A nanobody against an Actinomadura acyl carrier protein

The binder covers an acidic surface on an acyl carrier protein from Actinomadura, made up of a helix, the loop and short helical turn that follow it, and part of a second helix alongside. Nonpolar side chains lie among its glutamates and aspartates. The binder is a nanobody of 125 residues, and numbering runs sequentially along each chain rather than by an antibody scheme.

Target sequence: MQRSMDASQRAQVREIVAEILELDPEEILPASHFREDHGADSMSLIDILGSLEKEFDVSIDETELARMVSLDGVLAVLADAEAA

Starting nanobody: QVQLVESGGGLVQAGGSLRLACIASGRTFDIRAMAWFRQAPGKEREFVAAIRWLLGRTYYGESVKGRFTISRDNAKNTVYLQMNRLKPEDTAVYFCAALGSYRKPPDDLNGYDFWGQGTQVTVSS

Here is the predicted structure of the unmutated complex.
Amino acid sequence: MQRSMDASQRAQVREIVAEILELDPEEILPASHFREDHGADSMSLIDILGSLEKEFDVSIDETELARMVSLDGVLAVLADAEAA
Amino acid sequence: QVQLVESGGGLVQAGGSLRLACIASGRTFDIRAMAWFRQAPGKEREFVAAIRWLLGRTYYGESVKGRFTISRDNAKNTVYLQMNRLKPEDTAVYFCAALGSYRKPPDDLNGYDFWGQGTQVTVSS
Repeated sequence: MQRSMDASQRAQVREIVAEILELDPEEILPASHFREDHGADSMSLIDILGSLEKEFDVSIDETELARMVSLDGVLAVLADAEAA
Repeated sequence: QVQLVESGGGLVQAGGSLRLACIASGRTFDIRAMAWFRQAPGKEREFVAAIRWLLGRTYYGESVKGRFTISRDNAKNTVYLQMNRLKPEDTAVYFCAALGSYRKPPDDLNGYDFWGQGTQVTVSS
């Protein structure tokens, strides 16, 4: 069962990703690719996963990193995530 | 449009501790990092410590690492600098600064948009 993410939660996710990737939030479009469009590396993606687990109190399996390639992908993973 | 006010400076003996605070006011929602810089007489302003506002990642200058701790209280728009094991070489005016962009390195003074007036820290031998 997917959880619903409201606008405030989506803005919070965007801000977390922006801080980790060292981008301003306005640069991150929903579908833009963290690696190809923004130069993200594997360490940054792992940091995003861990920060989201902490901020949303969820558990995210490492295999979900393959889906966490854009803001849309991160939001989809969070919508599926189990409570920690 | 952001005002920064430092407090907590003063005179302390070598080996002692001091805690600085910096309160931000005005349009604070754009703050992405806050930092401390210091300037001793006749020297250039140097980086001391910084903290990313949302996730709390911290950064330290090599000369203070292990002795100084930066922290923040987001609810009060305040950052703190805990200074332990102070040395005469730490004597300087300490400036609080605020950064509005994640694109700017937290240790680059040229990227900081807003500055406080500074607070004097004097460490006697």

At the outset, the binder's CDR1 meets target Glu15 and Pro25, CDR2 lies across the two helices, and CDR3 follows the target from Glu15 to Glu27. Nothing here is measured: the structures are predicted, and every effect on binding is a computed judgment of the modelled interface. Each trial mutates the binder and is compared with the parent, the best design up to that point.

Trial 1 changes Leu54 to Phe and Gly56 to Leu in CDR2, and Tyr102 to Ser in CDR3. Leu54 rests against target Glu15 and Ile16, Gly56 grazes Glu19, and Tyr102 spreads over the target from Glu15 to Pro25. The result is a large predicted loss, and the variant cannot be placed reliably on the target. Added bulk in CDR2 or the missing ring in CDR3 could be responsible.

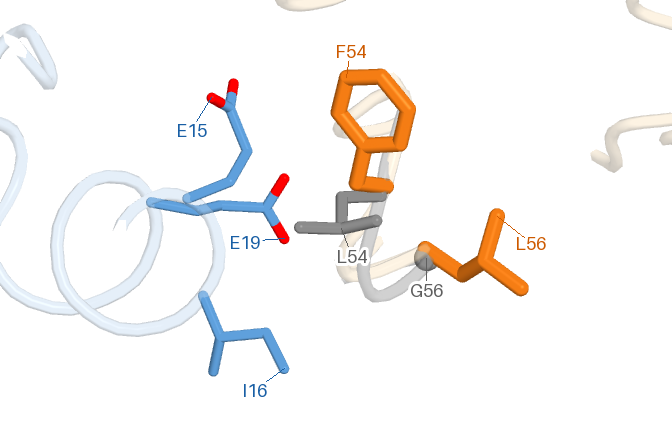
Leu54 to Phe and Gly56 to Leu, overlaid on the parent's pose near target Glu15, Ile16 and Glu19, with old side chains gray, new ones orange and target residues blue. Each close-up shows one of several predicted models, with close polar atoms joined by dashes; some don't hold up in repeat predictions, and the text doesn't count them.

Trial 2 changes Arg32 to Lys, Arg52 to Lys and Leu54 to Ile. Arg32 pairs with target Glu15 and touches Pro25, Arg52 pairs with Glu22, and Leu54 contacts Glu15 and Ile16. This variant is predicted to bind more tightly and becomes the parent. Both lysines keep their salt bridges, though Lys32 leaves Pro25. Ile54 takes over the leucine's contacts, and binder Arg57 gains a hydrogen bond to target Ser51. CDR2 may sit better, but this trial cannot apportion the credit.

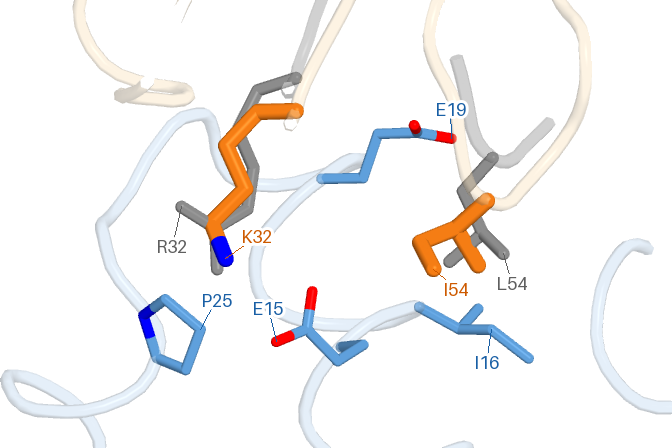
Leu54 to Ile and Arg32 to Lys, with target Glu15, Ile16, Glu19 and Pro25.

Trial 3 changes Trp53 to Val in CDR2 and Ser101 to Thr in CDR3. Trp53 makes a backbone hydrogen bond to target Glu19, and Ser101 a hydrogen bond to Asp24. A predicted gain follows, and both mutations are carried forward. Thr101 keeps the bond to Asp24, while Val53 only brushes Glu19. Binder Ile54 now also leans on Glu19, and Lys32 loses its salt bridge to Glu15. The contacts do not clearly explain the gain.

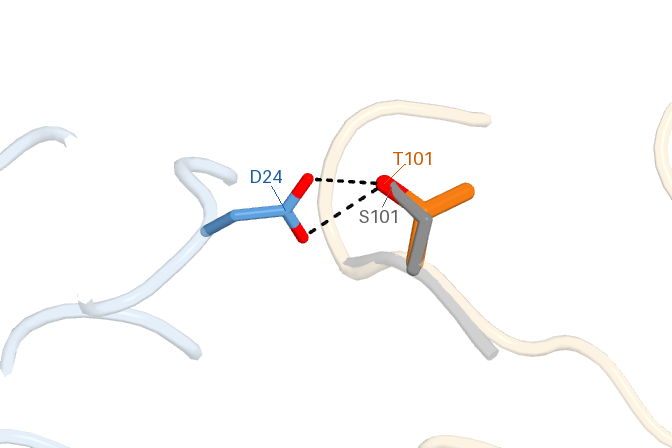
Ser101 to Thr, with target Asp24.

Trial 4 changes Leu55 to Tyr, Arg57 to Asn and Arg103 to Asn. Leu55 sits among target Ile16, Glu19, Ile20, Ser51 and Glu55. Arg57 forms a salt bridge with Asp47, and Arg103 forms one with Glu27 while lying along Leu23. Binding is predicted to be far weaker, with no dependable model of the complex. Removing positive charges from an acidic interface is a plausible cause, as is crowding by the tyrosine.

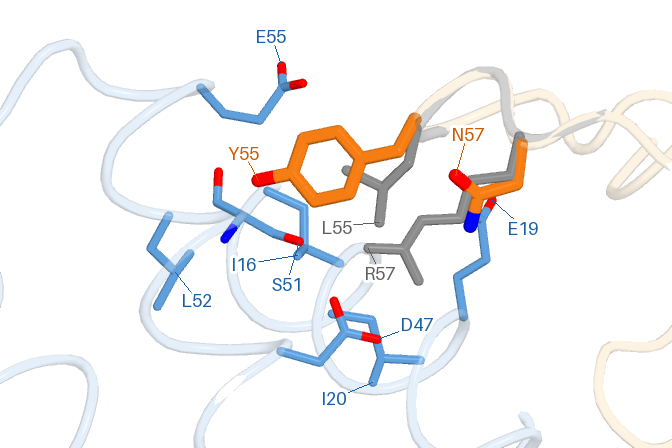
Leu55 to Tyr and Arg57 to Asn on the parent's pose, with target Ile16, Ile20, Asp47, Ser51 and neighbors.

Trial 5 changes Ile31 to Thr, at a CDR1 position that makes no lasting contact with the target. Predicted binding is essentially unchanged, so the parent stays. Thr31 also stays clear of the target, which probably explains the indifference. The salt bridge from binder Lys32 to target Glu15 returns without evident benefit.

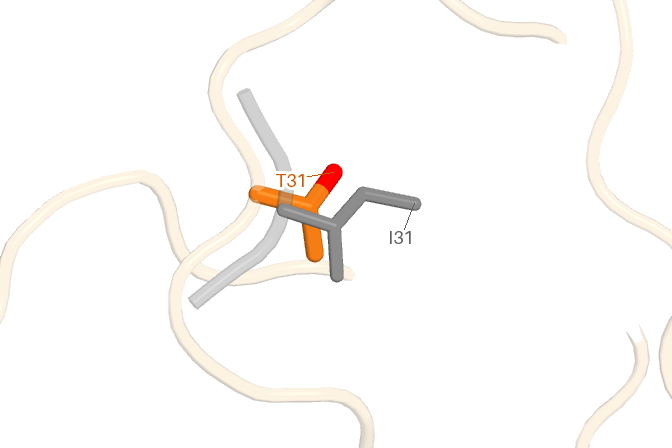
Ile31 to Thr, with no target residue near enough to draw.

Trial 6 changes Ile54 to Val, Leu55 to Val and Arg103 to Tyr. The two CDR2 residues cover the target around Ile16 and Ile20, and Arg103 pairs with Glu27. The trio brings a large predicted loss and leaves the binder's position uncertain. Shorter side chains may underfill the nonpolar patch, and tyrosine cannot replace a salt bridge.

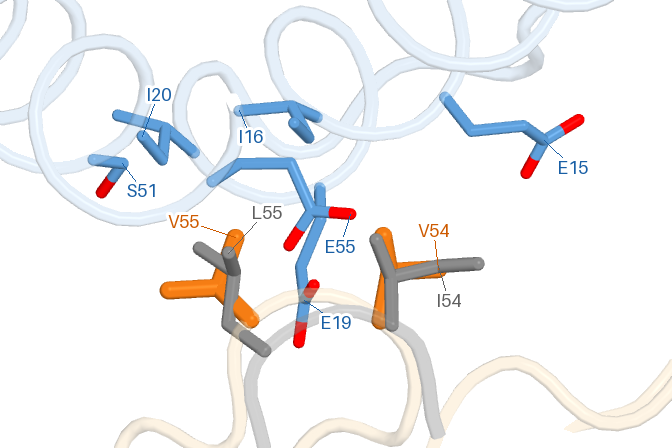
Leu55 to Val and Ile54 to Val, with target Glu15, Ile16, Glu19, Ile20, Ser51 and Glu55.

Trial 7 changes Thr101 to Tyr and Arg103 to Phe, replacing the CDR3 partners of target Asp24 and Glu27. The variant is predicted to bind much more weakly, and no trustworthy arrangement emerges. Two aromatic rings probably suit these carboxylates less well than a small hydroxyl-bearing side chain and a positive charge.

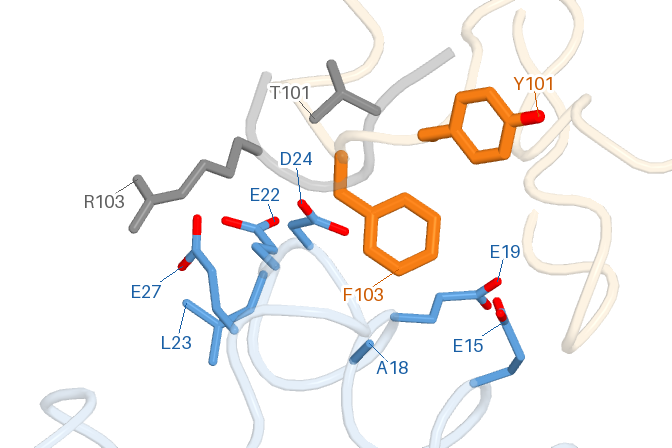
Arg103 to Phe and Thr101 to Tyr, with target Leu23, Asp24, Glu27 and neighbors.

Trial 8 changes Leu55 to Gln, Gly56 to Pro and Tyr102 to Ser. Leu55 lies between the target helices, Gly56 skims Glu19, and Tyr102 covers Ala18, Leu23 and the residues around them. The predicted loss is large, and the model no longer settles on a binding position. Two broad contacts go to polar residues while proline constrains the CDR2 backbone, and any of these could contribute.

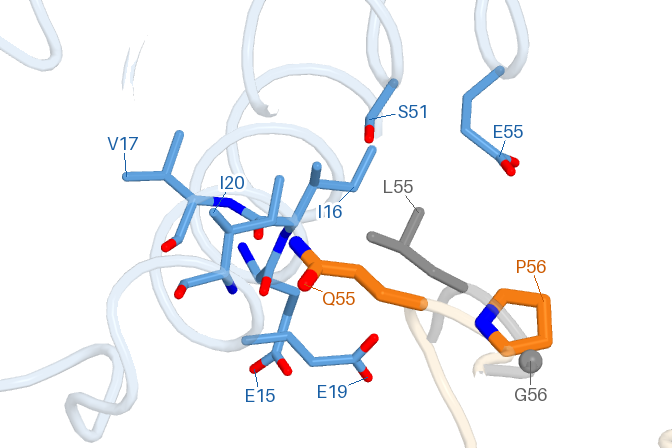
Leu55 to Gln and Gly56 to Pro on the parent's pose, with target Ile16, Glu19, Ile20 and neighbors.

Trial 9 changes Tyr102 to Phe alone. The tyrosine hydrogen-bonds to target Glu15 and lies against Ala18, Glu19, Glu22, Leu23 and Pro25, with its backbone bonded to Asp24. The mutation gives a predicted gain and enters the parent. Phe102 gives up Glu15 and Pro25 but keeps the rest, and binder Lys32 now touches Pro25. The ring seems to be what matters here, and a hydroxyl may cost more to strip of water than its hydrogen bond repays.

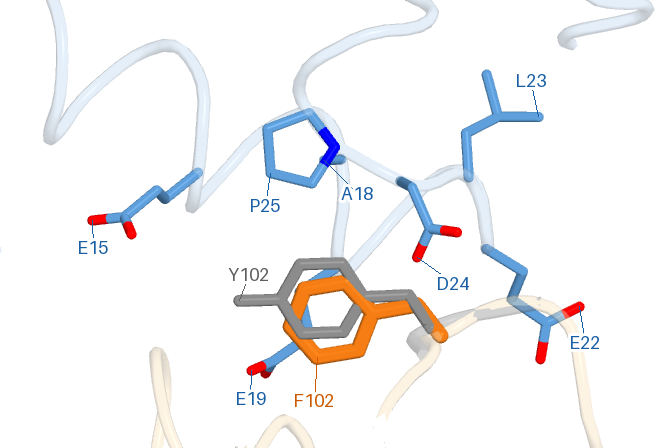
Tyr102 to Phe, with target Glu15, Ala18, Glu19 and Glu22 through Pro25.

Trial 10 changes Leu55 to Ile and Phe102 to Tyr. Leu55 spans from target Ile16 and Ile20 to Ser51 and Glu55, and Phe102 covers Ala18 and Leu23. Together they are predicted to weaken binding greatly. Tyr102 restores the hydrogen bond to Glu15, but Ile55 falls short of Ser51 and Glu55, and binder Arg57 loses its bond to Ser51. The reduced hold on the second helix probably adds to the cost of undoing trial 9.

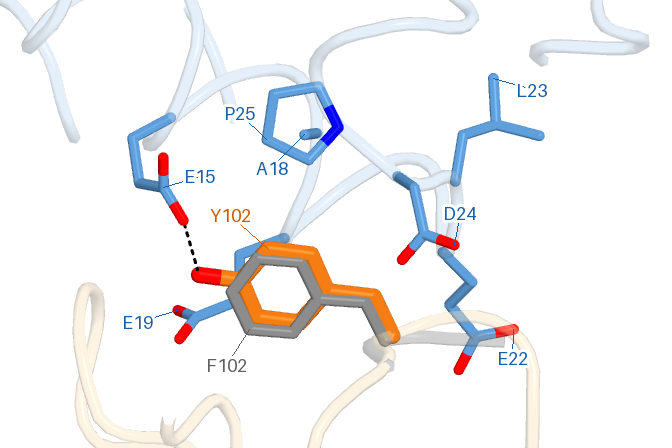
Phe102 to Tyr, with target Glu15, Ala18, Glu19 and Glu22 through Pro25.

Trial 11 changes Thr101 to Trp, at the position that hydrogen-bonds to target Asp24. This single mutation causes a large predicted loss. Trp101 presses against Asp24 and Glu27 without that bond. Next door, binder Phe102 loses both Leu23 and its backbone bond to Asp24, and Lys32 leaves Pro25. The bulky ring appears to lever CDR3 off the target loop.

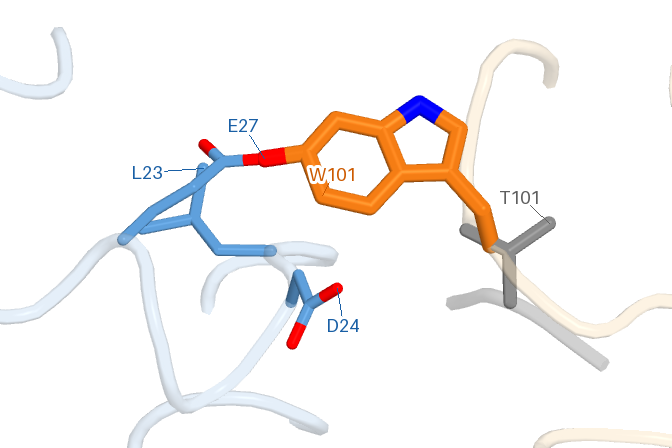
Thr101 to Trp, with target Leu23, Asp24 and Glu27.

Trial 12 changes Leu55 to Gln, Arg57 to Asn and Phe102 to Ser. Leu55 covers target Ile16 and Ile20, Arg57 engages Asp47 and Ser51, and Phe102 lies over Ala18 and Leu23. Predicted binding falls steeply, and the modelled complex is too uncertain to read. Nonpolar contact in both loops and a positive charge go at once, so their effects cannot be separated.

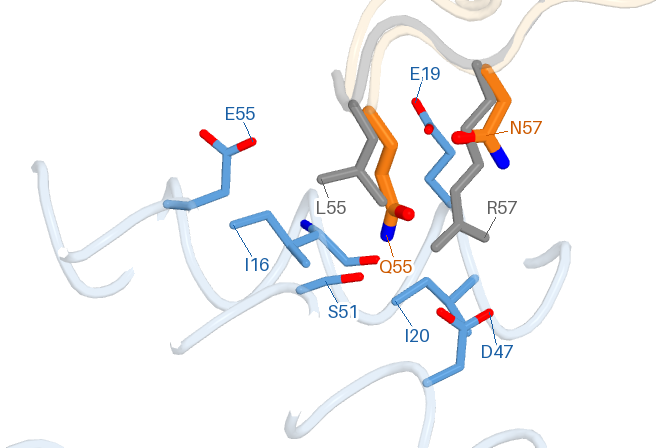
Leu55 to Gln and Arg57 to Asn on the parent's pose, with target Ile16, Ile20, Asp47, Ser51 and neighbors.

Trial 13 changes Ile54 to Leu, the starting residue. Ile54 rests on target Glu15, Ile16 and Glu19. The variant is predicted to bind far more weakly. Leu54 keeps the backbone hydrogen bond to Glu19 but no longer nestles against that residue, and binder Lys32 slips off Pro25. These are modest changes for such a loss. Since the two side chains are isomers, isoleucine's branch next to the backbone is the likely advantage.

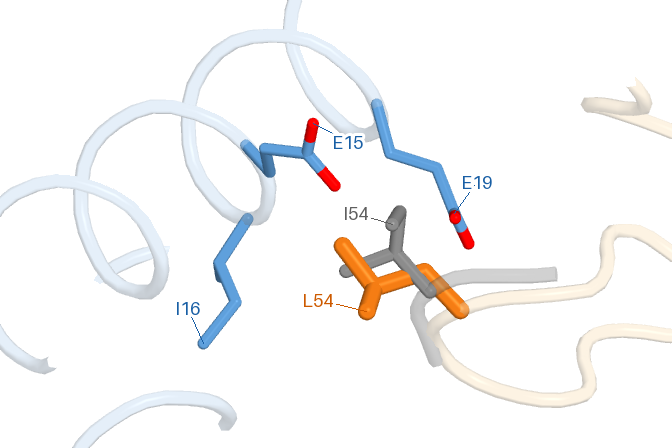
Ile54 to Leu, with target Glu15, Ile16 and Glu19.

Trial 14 changes Ile54 to Val and Phe102 to Asp. Ile54 contacts target Glu15, Ile16 and Glu19, and Phe102 contacts Ala18, Glu19, Glu22 and Leu23. The outcome is a predicted loss, though a smaller one than in trial 13. Val54, branched like isoleucine, keeps the same contacts. Asp102 abandons Ala18 and Leu23 and brings a negative charge close to Glu19 and Asp24. Binder Lys52 also loses its salt bridge to Glu22, and Lys32 its contact with Pro25. The aspartate is the likelier cause, though neither mutation is tested alone.

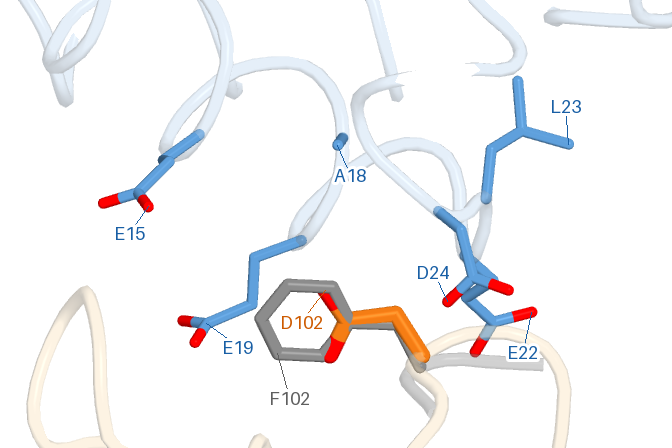
Phe102 to Asp, with target Ala18, Glu19, Leu23, Asp24 and neighbors.

Trial 15 changes Arg57 to Lys and Arg103 to Ser. Arg57 bonds to target Asp47 and Ser51, and Arg103 lies along Leu23 to pair with Glu27. The pair produces a large predicted loss. Lys57 keeps the charge yet holds no consistent contact, and Ser103 merely brushes Glu22 and Asp24. Arginine's reach and its broad, hydrogen-bonding tip may matter at either end of the interface.

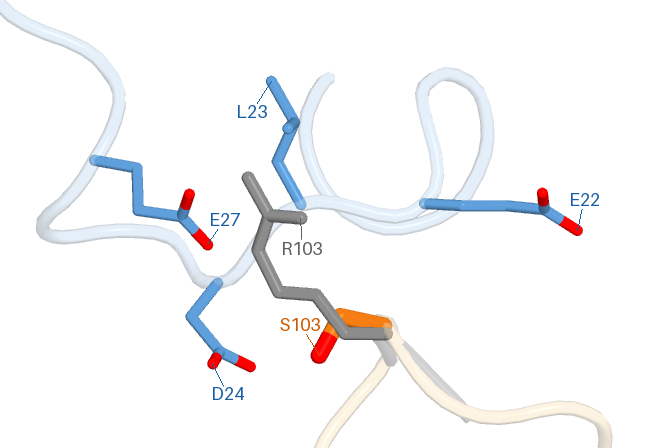
Arg103 to Ser, with target Glu22, Leu23, Asp24 and Glu27.

Trial 16 changes Lys52, Ile54 and Phe102 each to Leu. Lys52 lies against target Glu19 and pairs with Glu22, Ile54 rests on the first helix, and Phe102 covers Ala18 and Leu23. Much weaker binding is predicted, without a credible placement on the target. Leu54 is already costly alone, so the price of removing the charge or the ring remains unknown.

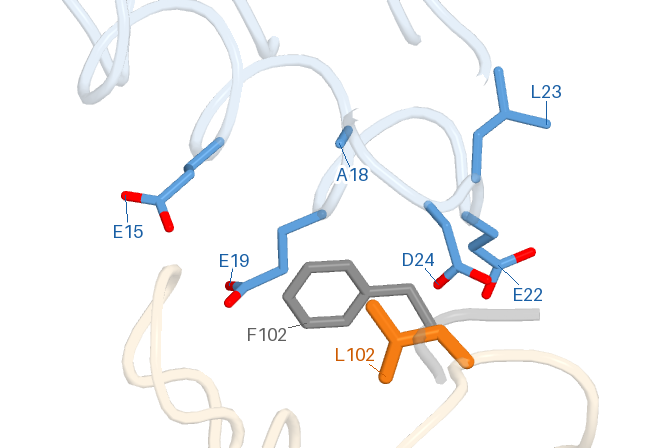
Phe102 to Leu on the parent's pose, with target Ala18, Glu19, Glu22, Leu23 and neighbors.

Trial 17 changes Gly56 to Ser, where CDR2 only just reaches target Glu19. The prediction is about level with the parent, which is retained. Ser56 makes the same glancing contact, suggesting that a small side chain fits here but adds little.

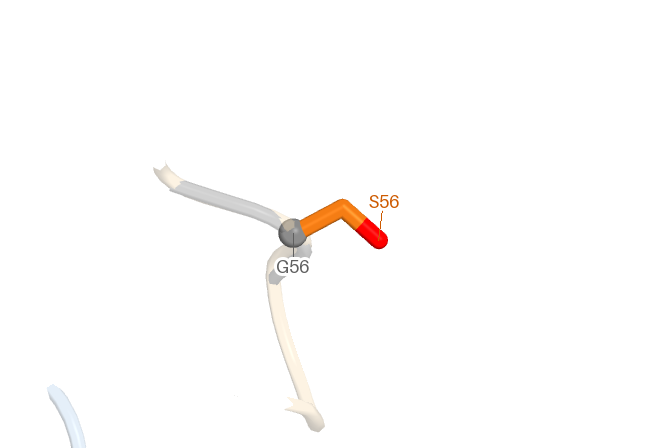
Gly56 to Ser, with no target residue near enough to draw.

Trial 18 changes Leu55 to Ile alone. The leucine touches target Ile16, Glu19 and Ile20 on one helix and Ser51 and Glu55 on the other. The swap carries a large predicted loss. As in trial 10, Ile55 retains only the first helix, and binder Arg57 loses its hydrogen bond to Ser51. Leucine branches farther from the backbone, which probably lets it span the gap.

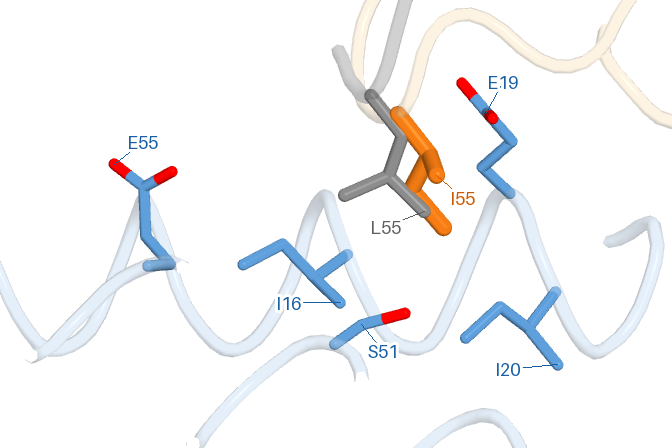
Leu55 to Ile, with target Ile16, Glu19, Ile20, Ser51 and Glu55.

Trial 19 changes Leu55 to Phe, Thr101 to Asp and Phe102 to Leu. Leu55 bridges the target helices, Thr101 bonds to Asp24, and Phe102 lies over Ala18 and Leu23. This design is predicted to bind far more weakly, and its position cannot be established. Repulsion between the new aspartate and target Asp24 is plausible, as is a poor fit at either nonpolar site.

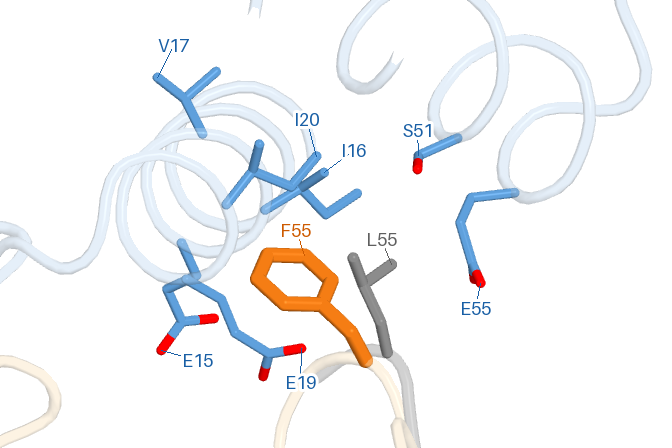
Leu55 to Phe on the parent's pose, with target Ile16, Ile20, Ser51, Glu55 and neighbors.

The best design overall comes from trial 9 and carries Arg32 to Lys, Arg52 to Lys, Trp53 to Val, Leu54 to Ile, Ser101 to Thr and Tyr102 to Phe. It is predicted to bind far more tightly than the starting nanobody, and its interface is modelled with confidence.

Final nanobody: QVQLVESGGGLVQAGGSLRLACIASGRTFDIKAMAWFRQAPGKEREFVAAIKVILGRTYYGESVKGRFTISRDNAKNTVYLQMNRLKPEDTAVYFCAALGTFRKPPDDLNGYDFWGQGTQVTVSS

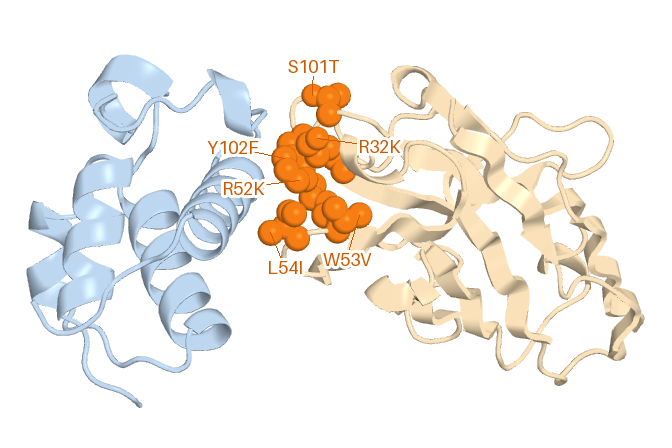
The whole final complex, with the target pale blue, the binder pale orange and the side chains that differ from the start as orange spheres.

On this target, the predictions favor closely fitted nonpolar side chains flanked by positive charges. The firmest evidence, from single mutations, concerns four binder positions. Position 54 favors Ile against target Glu15, Ile16 and Glu19, while position 55 favors Leu, reaching from Ile16 and Ile20 to Ser51 and Glu55. Swapping either for its isomer brings a large predicted loss. Position 102 favors Phe over Tyr for covering Ala18, Glu19, Glu22 and Leu23. Position 101 favors Thr over bulky Trp, probably because a small hydrogen-bonding residue beside Asp24 lets CDR3 lie close.

Around this core, the predictions favor keeping binder Lys52 for target Glu22, Arg57 for Asp47 and Ser51, and Arg103 for Glu27, although these positions are only ever mutated in combination. Thr at 31 and Ser at 56 are tolerated, and bonds to target Glu15 appear dispensable. The changes to avoid, as far as the predictions show, are reshaping Leu55, adding bulk at 101, removing the ring at 102, stripping away the arginines, and placing acidic side chains against this already acidic surface.